Redesigning a minibinder against a bacterial KTSC domain-containing protein

The target was a bacterial KTSC domain-containing protein: MPHVESSMMTAVCYDAALRELEITFATGRVYVYGDVPAEIYAALLAAPSKGEYFNAAIRDAFPTRRTR

The starting binder was: DLGLSEREMALGPRGDLRVFRRYLKSRGFSDERAKRILRGLVRTRPFARLVIAHAEYADDPSPETRAELLKAWDEVEAEFRRRVAAQ

Co-folded model of the target and the binder:
Amino acid sequence: MPHVESSMMTAVCYDAALRELEITFATGRVYVYGDVPAEIYAALLAAPSKGEYFNAAIRDAFPTRRTR
Amino acid sequence: DLGLSEREMALGPRGDLRVFRRYLKSRGFSDERAKRILRGLVRTRPFARLVIAHAEYADDPSPETRAELLKAWDEVEAEFRRRVAAQ
Repeated sequence: MPHVESSMMTAVCYDAALRELEITFATGRVYVYGDVPAEIYAALLAAPSKGEYFNAAIRDAFPTRRTR
Repeated sequence: DLGLSEREMALGPRGDLRVFRRYLKSRGFSDERAKRILRGLVRTRPFARLVIAHAEYADDPSPETRAELLKAWDEVEAEFRRRVAAQ
């Protein structure tokens, strides 16, 4: 699971075959976002503020489930 | 109508949104409507490509990465204008 540099997120993992983006937040909570295009995952990794990009482009934009 | 200045380019995606927000305010859009338009724009694949292009240019500022950044900008501007026109 790749580690990213963000105070909000401690880990981001993407499954291209399932189109699932898994984010572990600093709180310890883990969410999986479904139906996420690879371009959105790549943009999240590239964003200068991953928290801002997540809030604007990902949160509430994809089917979501909490796994922890 | 929207030139991307060197200063705005250096701010990354925040600079891009500043340009679009400034345009919307100058055209009389309410804060609420402007936020809705920009949220829709940020969720698009052209905007995702623009975010990536900014990162590549910042990592390797060259004529090639600059050209790709400006190309990505043009695609997002076109999408932005389409969304404004649909209001």

All structures and outcomes here were computed predictions, and none was measured at the bench.

1. Arg45→Asp/Ile52→Val appeared to impair predicted binding severely. Arg45 had rested on the target's Pro37, and Ile52 on its Ala42 and Ala43, but the variant could not be placed reliably. An aspartate near the target's Glu39 may have been repelled, though the two changes were not separated. The starting design remained the running best.

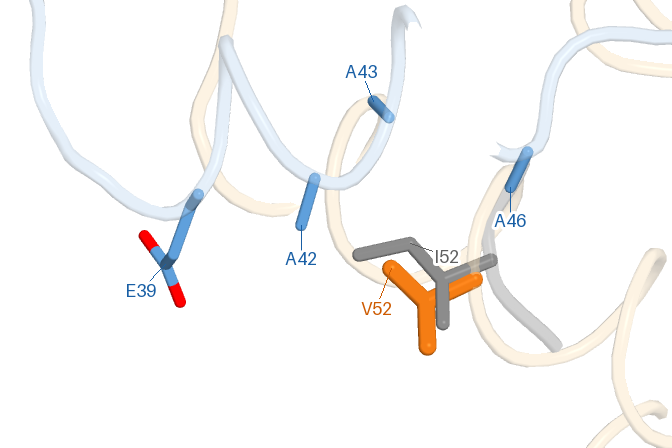
Ile52→Val laid onto the earlier pose, with the old side chain gray, the new one orange, and target Glu39, Ala42, Ala43 and Ala46 blue. Here and below, any dashes link polar atoms that lie close in one sampled model; the discussion ignores those that don't recur across predictions.

2. When Arg43→Lys/Ala55→Val was applied, binding was predicted to weaken sharply. Lys43 still lay against the target's Ala57 and Ala61, and Val55 against its Ala46, but the binder's Pro13 lost the target's Pro48. Branched valine suits a helix less well than alanine and may have disturbed the fit, although the local contacts offered no explanation. Neither change was kept.

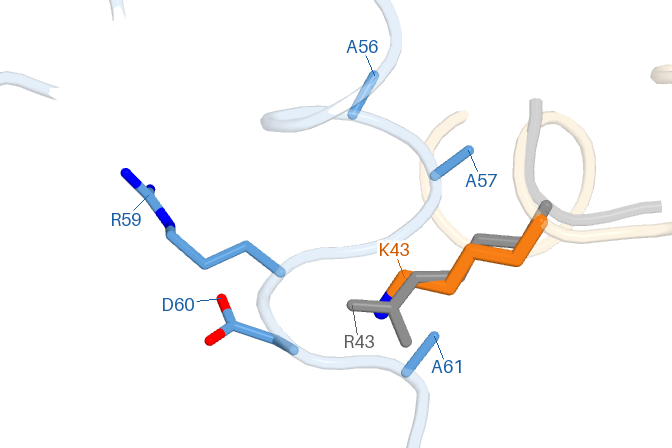
Arg43→Lys beside target Ala56, Ala57 and Ala61.

3. Arg14→Glu/Val51→Leu, placed in the running best, seemed inconsequential for predicted binding and was not retained. Position 14 lost its salt bridge to the target's Glu52. Leu51 kept the target's Ala43 and Tyr53 but gave up Ala46 and Ala47, while the binder's Arg45 gained the target's Ile40. Either the salt bridge contributed little or the repacking offset its loss.

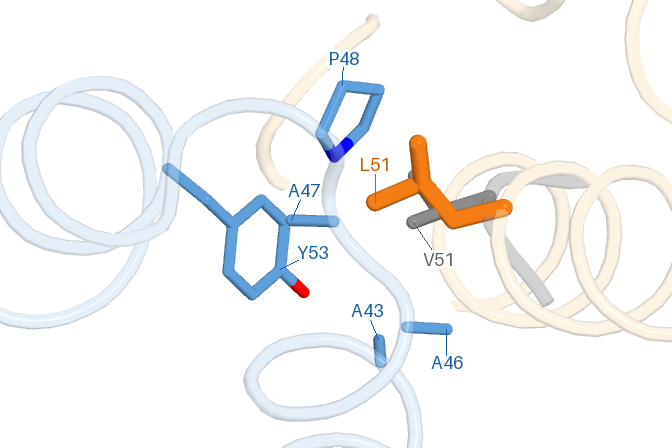
Val51→Leu among target Ala43, Ala46, Ala47 and Tyr53.

4. Carrying Pro13→Trp/Arg43→Glu, the binder was heavily impaired in modelled binding, and the running best stood. Pro13 had met the target's Pro48, and Arg43 its Ala57 and Ala61, but now no convincing arrangement emerged. A bulky indole might not have fitted, or the glutamate might have been repelled by the target's nearby Asp60.

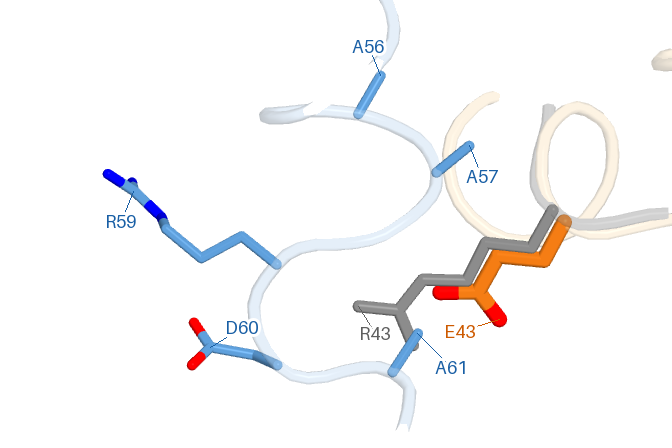
Arg43→Glu laid onto the earlier pose, near target Ala57, Asp60 and Ala61.

5. Arg43→Glu/Ile52→Asn greatly weakened predicted binding and was discarded. Glu43 again featured in a design with no dependable placement. Asn52 also put a polar amide where isoleucine had covered the target's Ala42 and Ala43, whose methyl groups offer no hydrogen-bond partner. Either change could have been responsible.

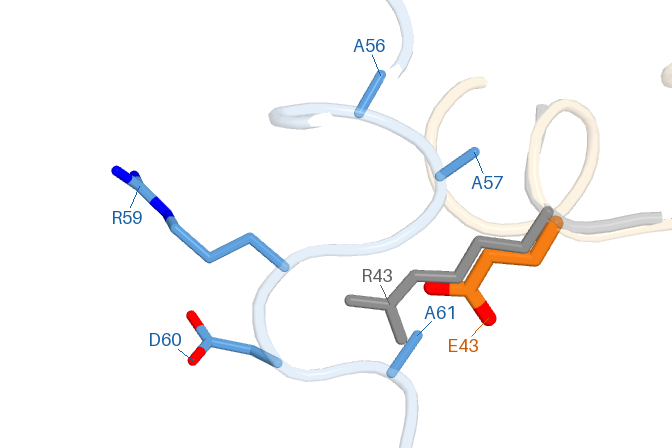
Arg43→Glu overlaid on the earlier pose, with target Ala56, Ala57, Arg59, Asp60 and Ala61.

6. Pro13→Ala/Val42→Ala/Arg43→Lys appeared to damage computed binding badly and was dropped. Ala13 let go of the target's Pro48, Ala42 kept the target's Ala56 but lost Ala57, and Lys43 kept the target's Ala57 but lost Ala61. The binder shifted, and its Ala55 left the target's Ala46. Trimming three side chains together probably removed too much packing.

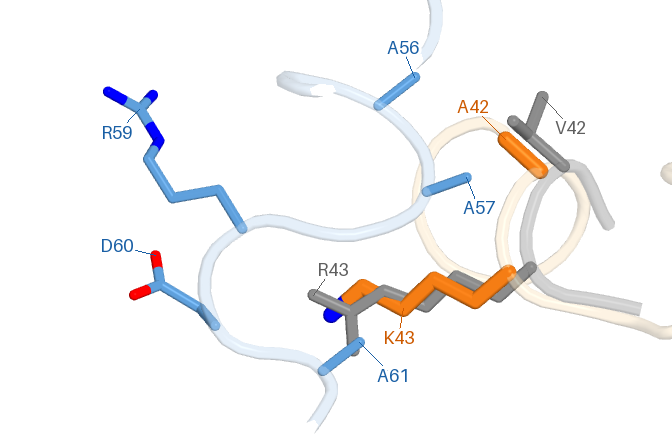
Val42→Ala/Arg43→Lys facing target Ala56, Ala57 and Ala61.

7. With Arg14→His/Ile52→Asn applied, the hold on the target was expected to weaken greatly, so the starting design stayed. The binder had no trustworthy position, leaving no assurance of either the salt bridge to the target's Glu52 or the packing on its Ala42 and Ala43. Since round 3 had lost that bridge without a net penalty, Asn52 was the likelier cause.

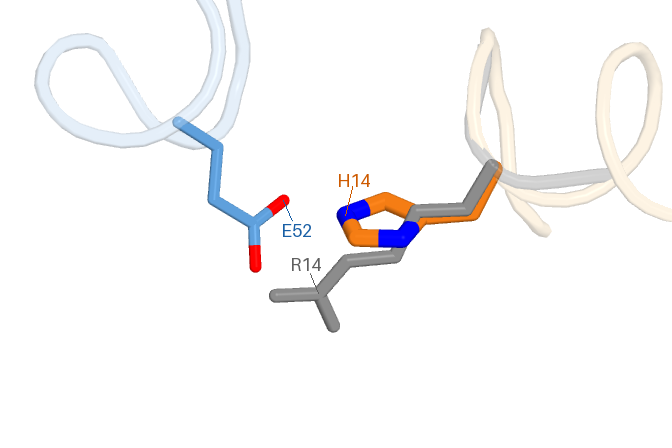
Arg14→His laid onto the earlier pose, opposite target Glu52.

8. Arg39→Phe/Arg43→Lys seemed favorable to predicted binding, and this variant became the running best. Arg39 had only grazed the target's Asn55, Ala56, Arg59 and Asp60, and Phe39 brushed Ala56 alone. Lys43 stayed on the target's Ala61 and traded packing on Ala57 for a hydrogen bond to the Ala56 backbone, whose carbonyl is a natural acceptor for an amine. That bond may have helped, as may removing a positive charge near the target's Arg59. Lys43 had also appeared in two losing designs, so it could not simply be given the credit.

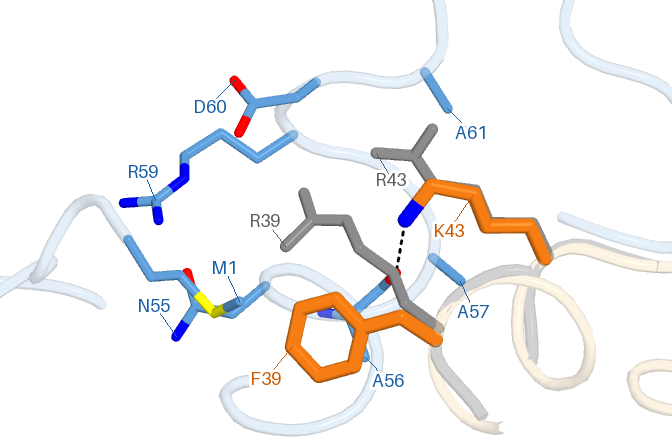
Arg39→Phe/Arg43→Lys with target Asn55, Ala56, Arg59, Asp60 and Ala61.

9. Carrying Arg14→Met/Val51→Trp/Ile52→Val, the binder fell far below the running best in predicted binding and was set aside. No reliable complex replaced the old contacts. Val51 had nestled among the target's Ala43, Ala46, Ala47 and Tyr53, and tryptophan was plausibly too large there, although the binder had also lost the charge at 14 and a methyl group at 52.

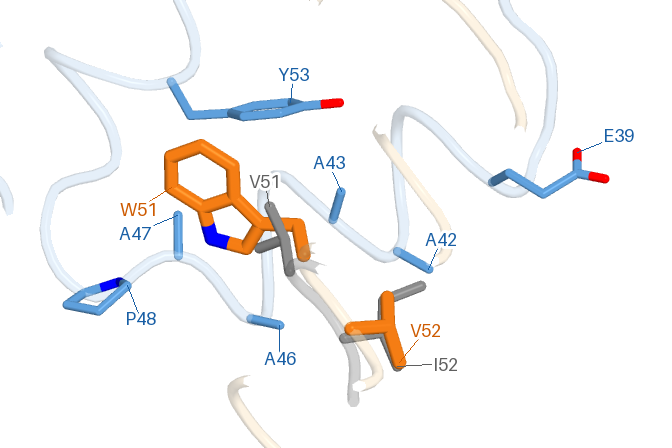
Val51→Trp/Ile52→Val against target Ala42, Ala43, Ala46, Ala47 and Tyr53.

10. Pro13→Tyr/Asp59→Glu weakened modelled binding and was not kept. Where proline had sat against the target's Pro48, tyrosine merely skimmed its Glu52, and the binder's Val51 lost the target's Ala46. Position 59 made no lasting contact in either form, which pointed to the loss of compact proline-to-proline packing as the more probable cause.

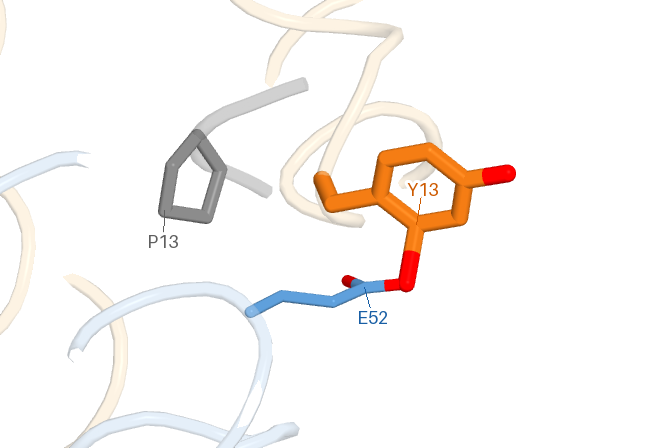
Pro13→Tyr near target Glu52, with the old binder laid onto the new pose.

11. Phe39→Tyr/Ala55→Gly appeared to reduce predicted binding drastically, leaving the docking uncertain and the running best unchanged. Glycine removed the methyl group that had touched the target's Ala46 and may have loosened the binder's fourth helix. Tyrosine added a hydroxyl to a ring that had only just reached the target's Ala56, and its share of the loss was unknown.

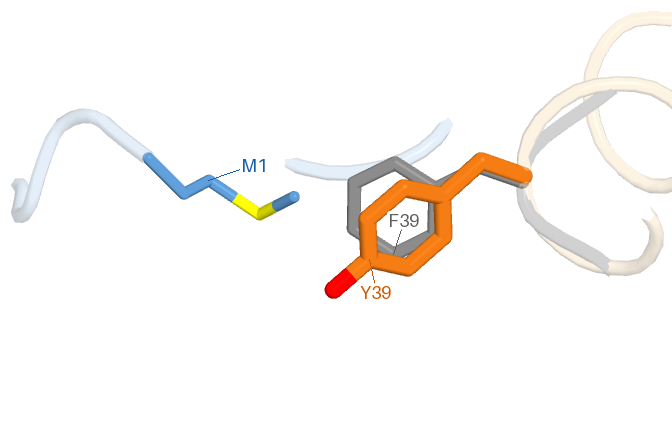
Phe39→Tyr laid onto the earlier pose, with target Met1.

12. When Arg45→Asn/Ala55→Tyr was applied, computed binding fell steeply, and the pair was rejected. Arg45 had by now combined packing on the target's Pro37 with a salt bridge to its Glu39, whereas the variant found no credible placement. Short, neutral asparagine could not supply that bridge, and tyrosine may have been too bulky against the target's Ala46.

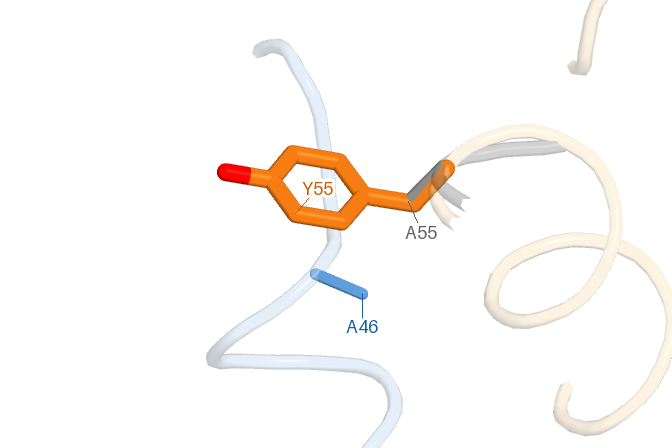
Ala55→Tyr laid onto the earlier pose, beside target Ala46.

13. Val42→Ile/Ala55→Lys seemed to benefit predicted binding, and both changes entered the running best. Ile42 kept the target's Ala56 and Ala57 and, being one carbon longer, also reached its Tyr53. Lys55 lay on the target's Ala46 as alanine had, perhaps through a flexible aliphatic stem that valine and tyrosine lack. The wider hydrophobic contact at 42 was a plausible explanation, but neither change was tested alone.

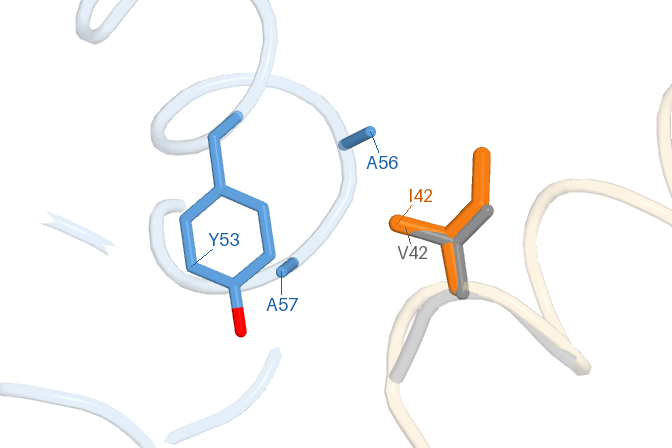
Val42→Ile with target Tyr53, Ala56 and Ala57.

14. Carrying Phe39→Val/Phe47→Tyr/Ile52→Phe, the binder was predicted to bind far less well than the running best, which was retained. Its position on the target became uncertain. Phe39 and Phe47 had made only glancing contact with the target's Ala56 and Tyr53, respectively, while Ile52 had sat directly on its Ala42 and Ala43. An aromatic ring at 52 may have wedged the helices apart, though the other changes could have contributed.

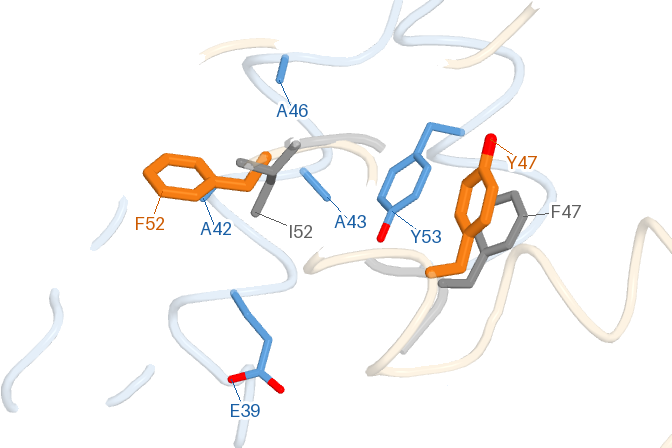
Phe47→Tyr/Ile52→Phe near target Ala42, Ala43 and Tyr53.

15. Met9→Ile/Arg45→Ile/Ile52→Val improved predicted binding, and all three were carried forward. Ile45 gave up the salt bridge to the target's Glu39 but still packed against that residue and Pro37, and added Ile40. The binder's Ala48 also picked up the target's Glu39 and Ile40. Val52 preserved contact with the target's Ala42 and Ala43, and position 9 had no stable contact before or after. Nonpolar packing around 45 probably outweighed the lost charge pair, and the tolerance of Val52 here suggested that Asp45 had been the trouble in round 1.

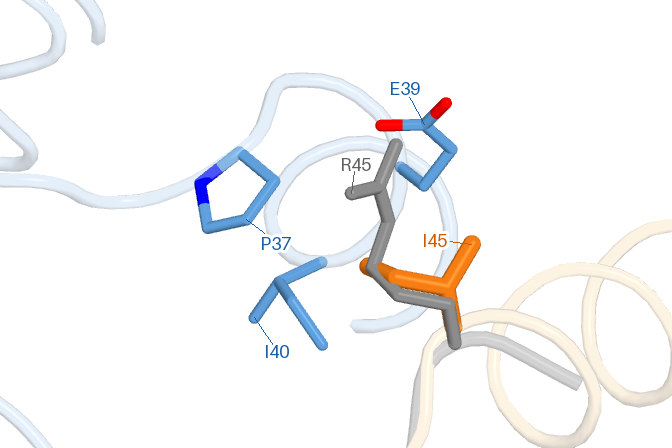
Arg45→Ile against target Pro37, Glu39 and Ile40.

16. Asp31→Pro/Lys43→Arg appeared to have no appreciable effect on predicted binding and was not adopted. Neither residue at 31 engaged the target steadily. Arg43 kept the hydrogen bond to the target's Ala56 backbone and the contact with Ala61, and added Ala57. Either long, basic side chain therefore seemed acceptable, hinting that Phe39 had mattered in round 8.

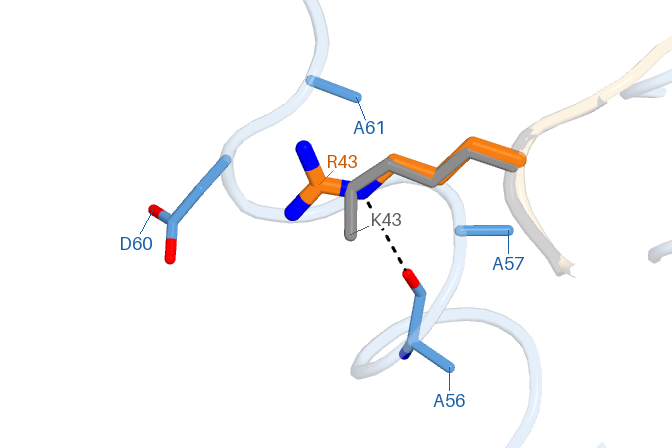
Lys43→Arg beside target Ala56, Ala57, Asp60 and Ala61.

The best design overall came from round 15, with a confidently modelled interface and predicted binding far better than at the start: DLGLSEREIALGPRGDLRVFRRYLKSRGFSDERAKRILFGLIKTIPFARLVVAHKEYADDPSPETRAELLKAWDEVEAEFRRRVAAQ

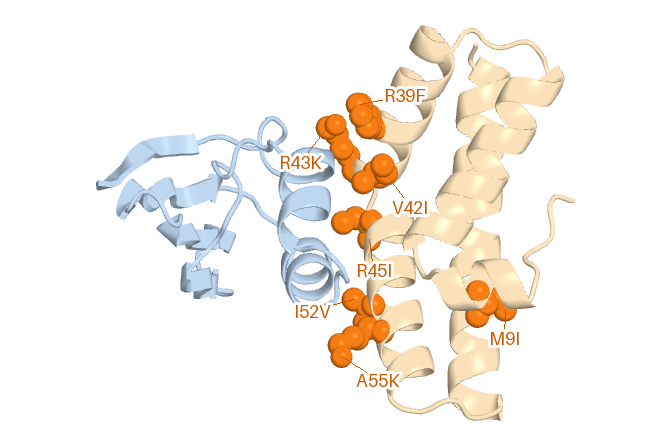
The final complex, with the target pale blue, the binder pale orange, and side chains that differ from the start as orange spheres.

The predictions favored modestly sized nonpolar side chains against this target's alanine-rich helices. On the binder's fourth helix, Ile45 and Ala48 covered the patch around the target's Ile40, while Val51, Val52 and Lys55 covered its Ala42, Ala43, Ala46 and Ala47. On the third helix, the preferred combination was Phe39, Ile42 against the target's Ala56 and Ala57, and lysine or arginine at 43 to hydrogen-bond to the target's backbone. The binder's Pro13 remained on the target's Pro48, and its Arg14 and Arg49 paired with the target's Glu52 and Glu39, respectively, although the first bridge seemed dispensable and the second was never tested.

The predictions disfavored designs with an acid at binder position 43 or 45, asparagine at 45 or 52, an aromatic ring at 13, 51, 52 or 55, or smaller side chains at 42 or 55. Because the changes always came in groups, each of these preferences remained an inference.